# A helical minibinder against bacterial arginine–tRNA ligase

One leucine of bacterial arginine–tRNA ligase lies beneath both the third helix of the starting minibinder and the loop leading into it. From there, the 63-residue binder extends over neighbouring target helices and a loop. Every binding effect described here, like every structure, is computed rather than measured.

Target sequence: MKLADLLDEALERARRLVAEKNPDMSADELENLAKVVGIGAVKYADLSKNRTTDYVFDWDNMLAFEGNTAPYMQYAYTRVLSVFRKAGIDENAMIDAPVVIAEDREAQLAARLLQFEETLSVVAREGTPHVMCAYLYDLAGLFSGFYEHCPILSAESEETRNSRLKLALLTAKTLKLGLDTLGIETVERM

Starting binder: MSFEDRYANTFERLRRLLSSEDDREAFKKFVESVLSDDERDEIRRVLREFLRSKGLDGDIRRR

Computed backbone of the complex, before any changes:
């Protein structure tokens, strides 16, 4: 199968998926979303070293919003943006927020965020995009656990709420920059 | 078509972003757009305090 045919198939599948998940989105926005999701999924599947085996494209898995996929990372990014939208808070307001760590999930997420610079350095030095893929997958999983177990907007104090918003912001910035190094775009809603 | 030929823009993008590694200032600015030196130092300190409060300082030293 030629690359152009592969991308056309990914785009068609992404169109059905994003339309199902976003019934009220405009046709132009849906088409852009489908392109970002479909192209990202193909790039990520190849860059994550699936090519070292006789890879048969598993369209359902590579387009899934869970597991080691670009849509999973893109979705995590949009969940952070949705939190700031719901709160009515400009993301830049959290730049100076102090960090407080009181839960294991906060600590695990924060520790992984600290590893981004070293990860990027390894990727640059060794030309190994799959190392970035593995980092982003682990980061998205830690964020998912943090998001589910550490309430952000209903946190018990303003200090905790602002710290969790800060951690979410740093996660979104890291996901976006990591995906950008892979040539994979993010979107604000999906 | 080879893997590299198929995704030449992706590999070129990685090289452009990371070729500034020979220019330490540009690489550092790129990383600091995500997490500044001050933010990293704060997070390291707060994380170590948390791990000590839980009796987990061995994990810090193990790493």
């Amino acid at each position: 199968m030629k690359l152009a045919d592969l991308l056309d198939e990914a785009l068609e599948r992404a169109r059905r998926l994003v339309a199902e998940k976003n019934p009220d989105m405009s046709a132009d926005e849906l088409e852009n979303l489908a392109k970002v999701v479909g192209i990202g999924a193909v790039k990520y599947a190849d860059l994550s070293k699936n090519r070292t085996t006789d890879y048969v494209f598993d369209w359902d898995n590579m387009l899934a919003f869970e597991g080691n996929t670009a849509p999973y990372m893109q979705y995590a990014y949009t969940r952070v943006l949705s939190v700031f939208r719901k709160a009515g808070i400009d993301e830049n307001a959290m730049i100076d927020a102090p960090v407080v760590i009181a839960e294991d999930r906060e600590a695990q997420l924060a520790a992984r965020l600290l590893q981004f610079e070293e990860t990027l350095s390894v990727v640059a030095r060794e030309g190994t995009p799959h190392v970035m893929c593995a980092y982003l997958y682990d980061l998205a999983g830690l964020f998912s656990g943090f998001y589910e177990h550490c309430p952000i907007l209903s946190a018990e104090s303003e200090e905790t709420r602002n710290s969790r918003l800060k951690l979410a912001l740093l996660t979104a910035k890291t996901l976006k920059l990591g995906l950008d190094t892979l040539g994979i775009e993010t979107v604000e809603r999906m | 078509m080879s893997f590299e030929d198929r995704y030449a823009n992706t590999f070129e993008r990685l090289r452009r972003l990371l070729s500034s590694e020979d220019d330490r200032e540009a690489f550092k600015k790129f990383v600091e757009s995500v997490l500044s030196d001050d933010e990293r130092d704060e997070i390291r300190r707060v994380l170590r305090e948390f791990l000590r409060s839980k009796g987990l300082d061995g994990d810090i030293r193990r790493r």

Each trial edits the binder and is compared with the baseline, the best design up to that point.

## Trial 1: I43L

I43L leaves computed binding about the same. In the binder's third helix, Ile43 rests against target Val99, Ala110 and Leu114. Leucine keeps Val99 and Leu114 but loses Ala110, suggesting that this hydrophobic patch accepts either branching pattern. The baseline retains isoleucine.

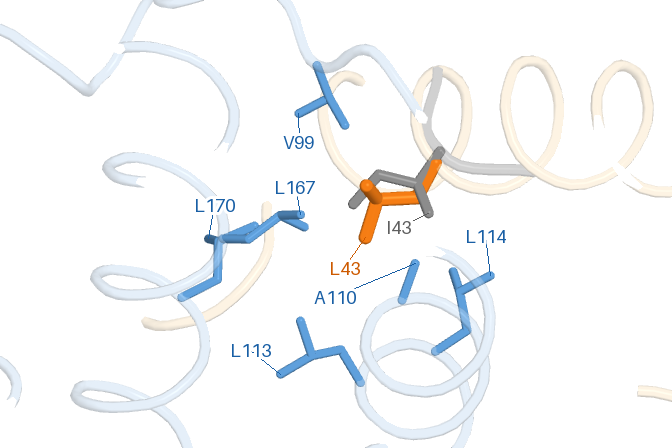
I43L near target Val99, Ala110 and Leu114, with the old side chain gray, the new one orange and target residues blue. In every panel, a dashed line is a polar contact in that particular model; the description keeps to bonds found in a majority of the models.

## Trial 2: L17F and L47R

Together, L17F and L47R are predicted to weaken binding greatly. Binder Leu17, in the first helix, touches target Thr181, while binder Leu47, in the third, lies among target Ile101, Ala107 and Ala111. The variant cannot be placed reliably. A charged arginine seems ill suited to that nonpolar patch, but the bulkier phenylalanine may also contribute. Both edits are dropped.

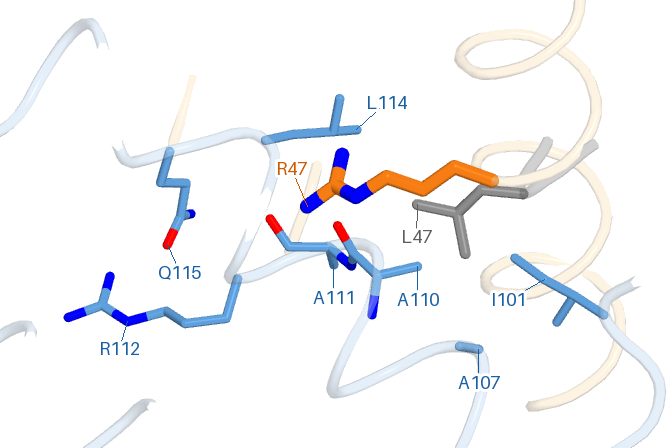
L47R laid onto the earlier pose, near target Ile101, Ala107 and Ala111.

## Trial 3: F27L

With F27L, computed binding goes down. Phe27, in the binder's second helix, covers target Leu120 and Ser121, and the leucine variant has no dependable modelled position. A smaller aliphatic side chain may be unable to replace the ring's broad face. Phenylalanine stays.

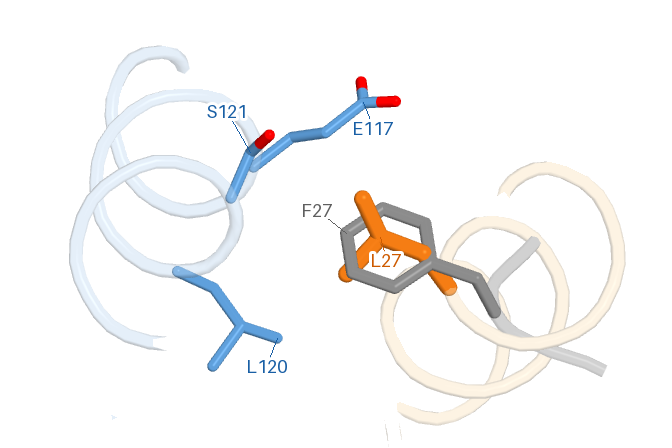
F27L beside target Glu117, Leu120 and Ser121.

## Trial 4: R6F

R6F is predicted to strengthen binding. Arg6, in the binder's first helix, touches target Leu3 and forms a salt bridge with target Asp46. Phenylalanine gives up the bridge and nestles against target Leu3, Leu7, Val42 and Lys43. Covering this largely hydrophobic surface is probably worth more than the charge pair. The edit enters the baseline.

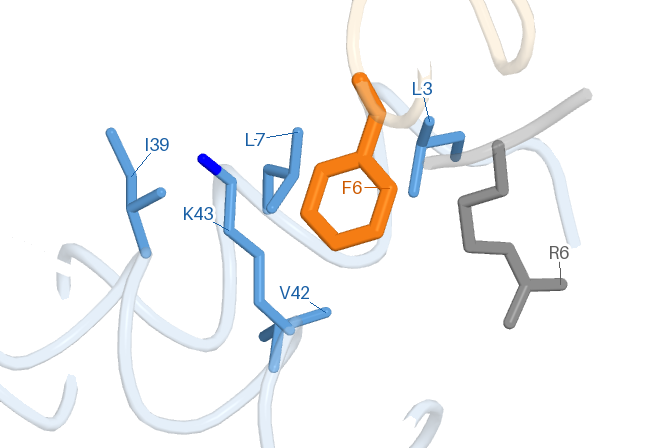
R6F near target Leu3, Leu7, Val42 and Lys43, with the old binder laid onto the new pose.

## Trial 5: R13K

The predicted effect of R13K is neutral. Binder Arg13, in the first helix, lies against target Asp180 and Thr181, making both a salt bridge and a backbone hydrogen bond with Asp180. Lysine preserves only the salt bridge, so arginine's additional contacts appear to add little. The baseline is unchanged.

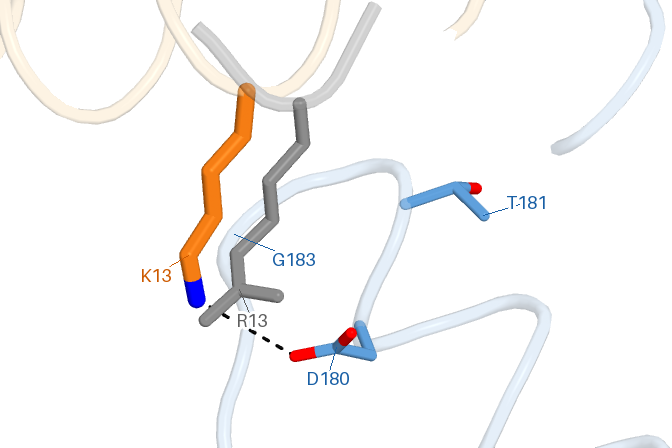
R13K beside target Asp180 and Thr181.

## Trial 6: T10F

T10F ranks about level with the baseline. Thr10, in the binder's first helix, touches target Leu47 and hydrogen-bonds to the backbone of target Leu182. The ring instead reaches target Val123, Gly127, Thr128, Pro129 and Leu182, while binder Tyr7 loses its hydrogen bond to target Asp46. Added packing may simply offset the lost polar contacts. Threonine remains.

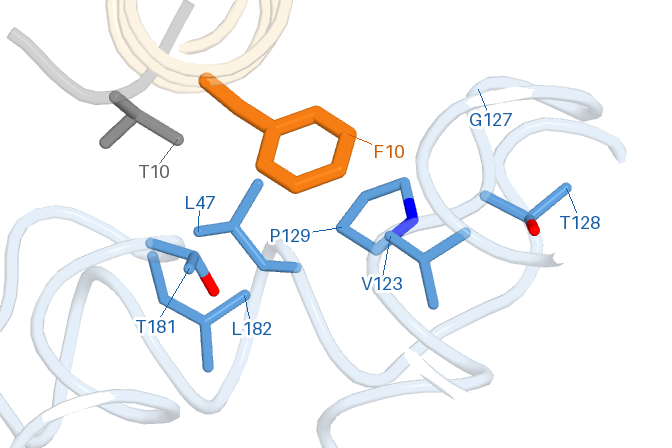
T10F among target Leu47, Val123, Pro129 and Leu182.

## Trial 7: E42F and I43W

Computed binding goes down sharply with E42F and I43W. In the binder's third helix, Glu42 hydrogen-bonds to the backbone of target Val99, and Ile43 sits against target Val99, Ala110 and Leu114. The prediction yields no trustworthy arrangement for the variant. Phenylalanine cannot make that hydrogen bond and tryptophan may crowd the patch, but their effects are not separated. Neither is kept.

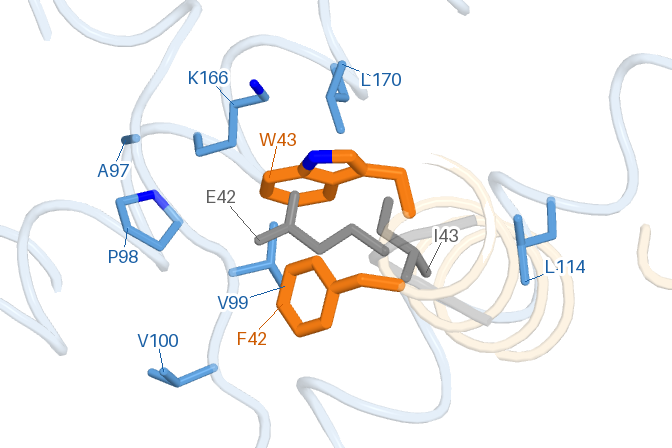
I43W and E42F laid onto the earlier pose, near target Pro98, Val99 and Leu114.

## Trial 8: E42L

E42L alone is far inferior by the score, and its placement on the target is uncertain. Binder Glu42 both touches target Val99 and bonds to its backbone, whereas a leucine side chain can offer only nonpolar contact. This suggests that the target loop needs a polar partner here, which could also account for the preceding trial. Glutamate stays.

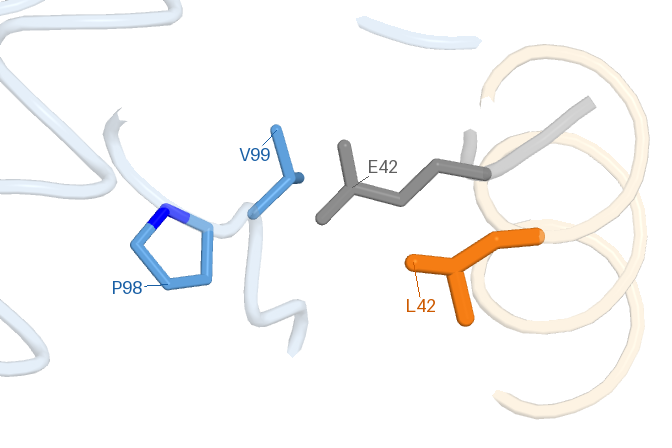
E42L laid onto the earlier pose, beside target Pro98 and Val99.

## Trial 9: F3R

For F3R, the predicted effect is positive. At the start of the binder's first helix, Phe3 by now touches only target Leu3, and arginine does the same. Binder Tyr7 regains contact with target Lys43, but the contacts do not clearly explain the gain. A polar residue may suit this peripheral position. Arg3 is carried forward.

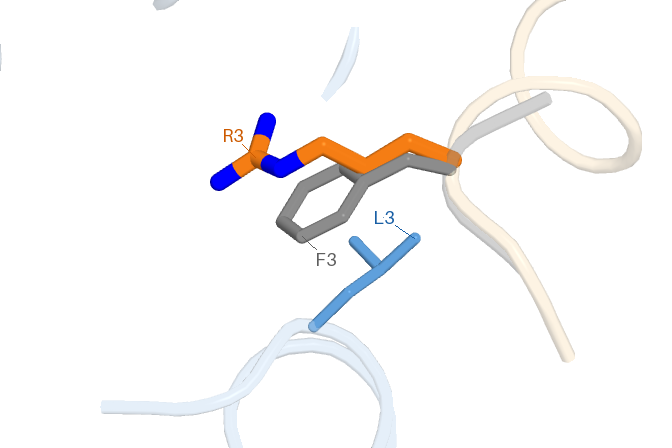
F3R next to target Leu3.

## Trial 10: L18A

L18A ranks better than the baseline. Leu18, late in the binder's first helix, leans on target Ala124 and Arg125, whereas alanine only grazes Ala124. Lost contact does not itself explain an improvement, though a smaller side chain might let the helix settle more comfortably. Ala18 joins the baseline.

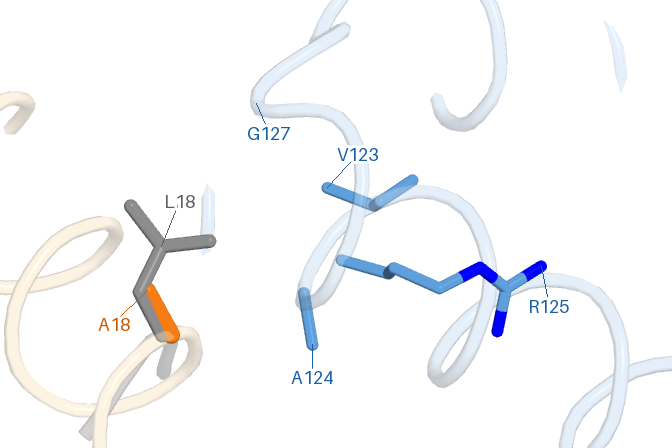
L18A beside target Ala124 and Arg125.

## Trial 11: N9D, L35A and V46A

With N9D, L35A and V46A, computed binding goes up. Binder position 9, in the first helix, only skims target Lys43 and Gly183 before and after. Leu35, in a binder loop, touches target Leu114 and Leu170; alanine keeps just a faint contact with Leu170. In the third helix, V46A shifts contact from target Val100 to Val99 while keeping Ile101, and binder Leu47 gains target Ala110. Smaller side chains may ease the fit, but no single edit can be credited. All three are kept.

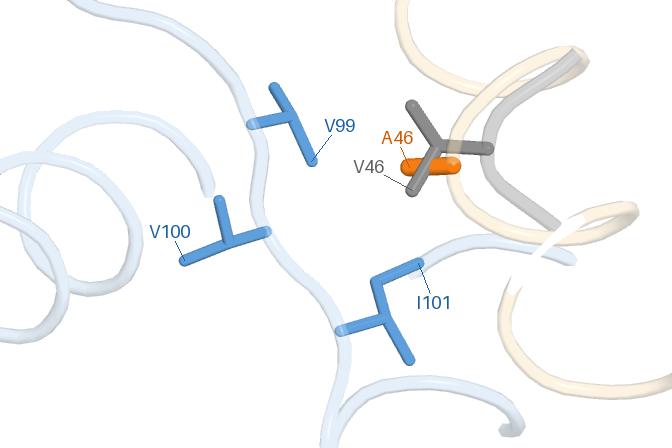
V46A against target Val99, Val100 and Ile101.

## Trial 12: A46F and F50H

The pair A46F and F50H ranks much worse. In the binder's third helix, Ala46 meets target Val99 and Ile101, and Phe50 spreads over target Ile101 through Asp104 and Ala107. No convincing complex emerges for the variant. A ring at 46 may be too large so near the target loop, and histidine offers a smaller, more polar face at 50. Both are discarded.

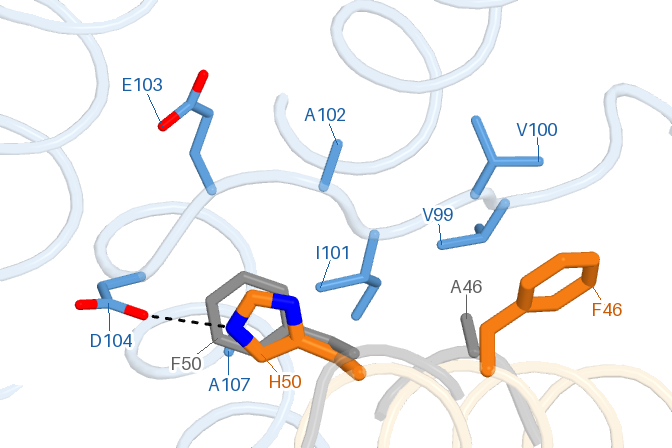
F50H and A46F near target Val99, Ile101, Asp104 and Ala107.

## Trial 13: F6A, Y7F and A18S

F6A, Y7F and A18S, all in the binder's first helix, have a strongly negative predicted effect. Phe6 contacts target Leu3, Leu7, Ile39, Val42 and Lys43, of which alanine retains only Leu3. Y7F preserves packing against target Lys43 and Asp46 but removes the hydrogen bond to Asp46. Position 18 just brushes target Ala124 either way. Losing the ring at 6 is a plausible cause, consistent with trial 4, though it is not isolated here. The baseline stands.

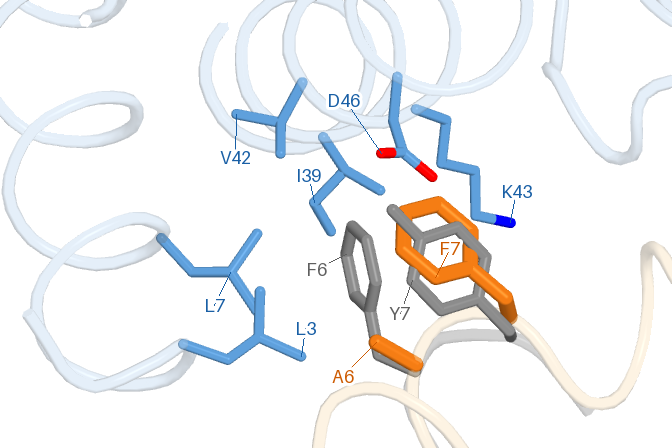
F6A and Y7F near target Leu3, Leu7, Val42, Lys43 and Asp46.

## Trial 14: V34A

Computed binding hardly moves with V34A. Val34, in the binder's second helix, contacts target Phe116, Lys173, Thr174 and Leu177, and alanine keeps Phe116 and Thr174. Despite its many neighbours, valine's extra bulk seems to contribute little. The edit is not adopted.

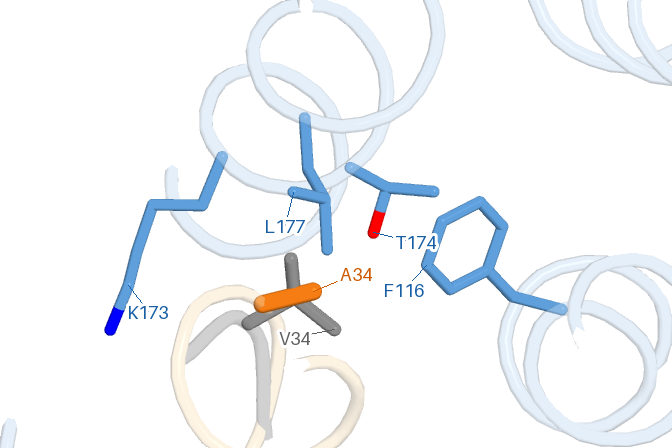
V34A among target Phe116, Lys173, Thr174 and Leu177.

## Trial 15: R13N and I43L

The design with R13N and I43L is superior by the score. Binder Asn13 replaces arginine's salt bridge to target Asp180 with a hydrogen bond to that residue's backbone, and still touches target Thr181. Binder Leu43 keeps target Leu114 and trades Ala110 for Val99 and Leu170. Binder Asp9 also gains a salt bridge to target Lys43. I43L was neutral in trial 1, but on a different baseline, so the gain cannot be assigned to R13N alone. Both edits are carried forward.

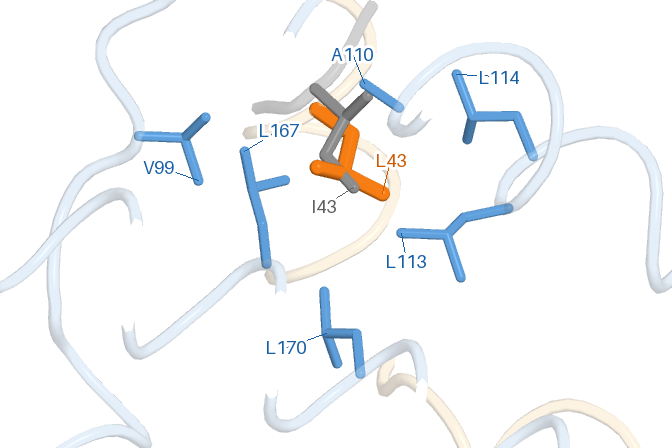
I43L near target Val99, Ala110, Leu114 and Leu170.

## Trial 16: F30A, E42Q and F50M

Combining F30A, E42Q and F50M is predicted to weaken binding substantially. In the binder's second helix, alanine at 30 scarcely reaches target Leu177, on which the ring rested. In the third, Gln42 bonds to the backbone of target Ala97 instead of Val99. Binder Met50 keeps target Ile101 and Ala107 but loses Ala102, Glu103 and Asp104. Thinner hydrophobic cover and a displaced hydrogen bond could each contribute. None is retained.

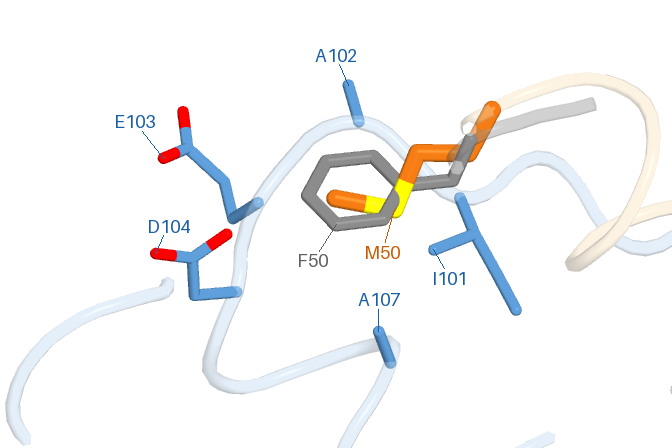
F50M beside target Ile101, Ala102, Glu103, Asp104 and Ala107.

## Trial 17: S2E, L17E and E39D

With S2E, L17E and E39D, the design ranks far worse. Position 2, at the binder's amino terminus, remains at the fringe of target Leu3. Binder Leu17 covers target Leu120, Val123 and Ala124, while glutamate touches Leu120 and Thr181. In the third helix, binder Asp39 preserves the salt bridge to target Lys166. A carboxylate on the hydrophobic surface under position 17 is the likeliest cost, although it is not tested alone. The baseline is unchanged.

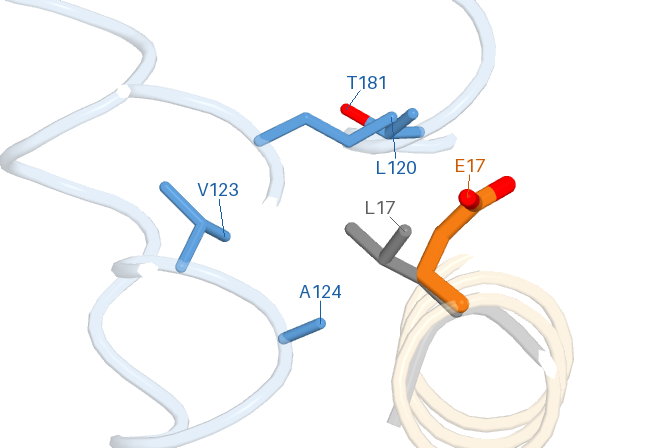
L17E near target Leu120, Val123, Ala124 and Thr181.

## Trial 18: E21D, F27I and R40N

E21D, F27I and R40N send computed binding down steeply. Shortening Glu21, in the binder's first helix, removes its contact with target Arg125. Binder Ile27 keeps target Leu120 and Ser121 but loses Glu117, and position 40, in the third helix, still touches target Leu114. Binder Arg3 also comes close to the like-charged target Arg51. Losing the ring at 27 echoes trial 3, but the other edits may share responsibility. All are dropped.

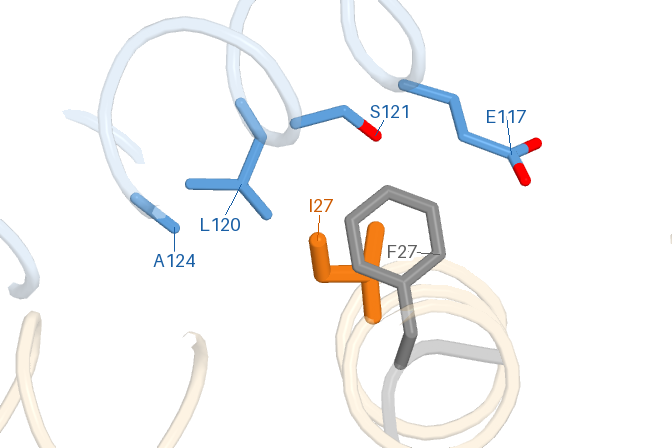
F27I beside target Glu117, Leu120 and Ser121.

## The best design and what the target favors

The best design comes from trial 15 and carries F3R, R6F, N9D, R13N, L18A, L35A, I43L and V46A. It ranks far better than the start, and its interface is predicted with confidence.

Final binder: MSREDFYADTFENLRRLASSEDDREAFKKFVESVASDDERDELRRALREFLRSKGLDGDIRRR

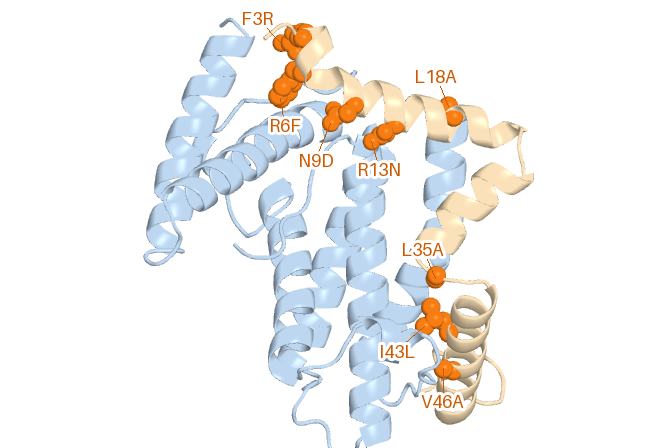
The final complex, with the target pale blue, the binder pale orange and side chains that differ from the start as orange spheres.

The predictions favor aromatic rings at binder position 6, against target Leu3, Leu7 and Val42, and at 27, over target Leu120 and Ser121. They also favor glutamate at 42, bonded to the backbone of target Val99. Single edits support each of these preferences.

Combined edits suggest, less firmly, keeping binder Leu17 on target Leu120, Val123 and Ala124, binder Leu47 on target Ile101, Ala107 and Ala111, and binder Phe50 along the target loop. Position 43 accepts isoleucine or leucine against target Leu114. Small side chains suit binder position 18 and possibly 35 and 46, while arginine suits 3. Positions 10, 13 and 34 tolerate the alternatives tried, and the salt bridge to target Asp180 appears dispensable.

The predictions argue against a nonpolar residue at binder position 42 or an aliphatic one at 27. More tentatively, they disfavor charges at 17 and 47, and bulky rings at 43 and 46.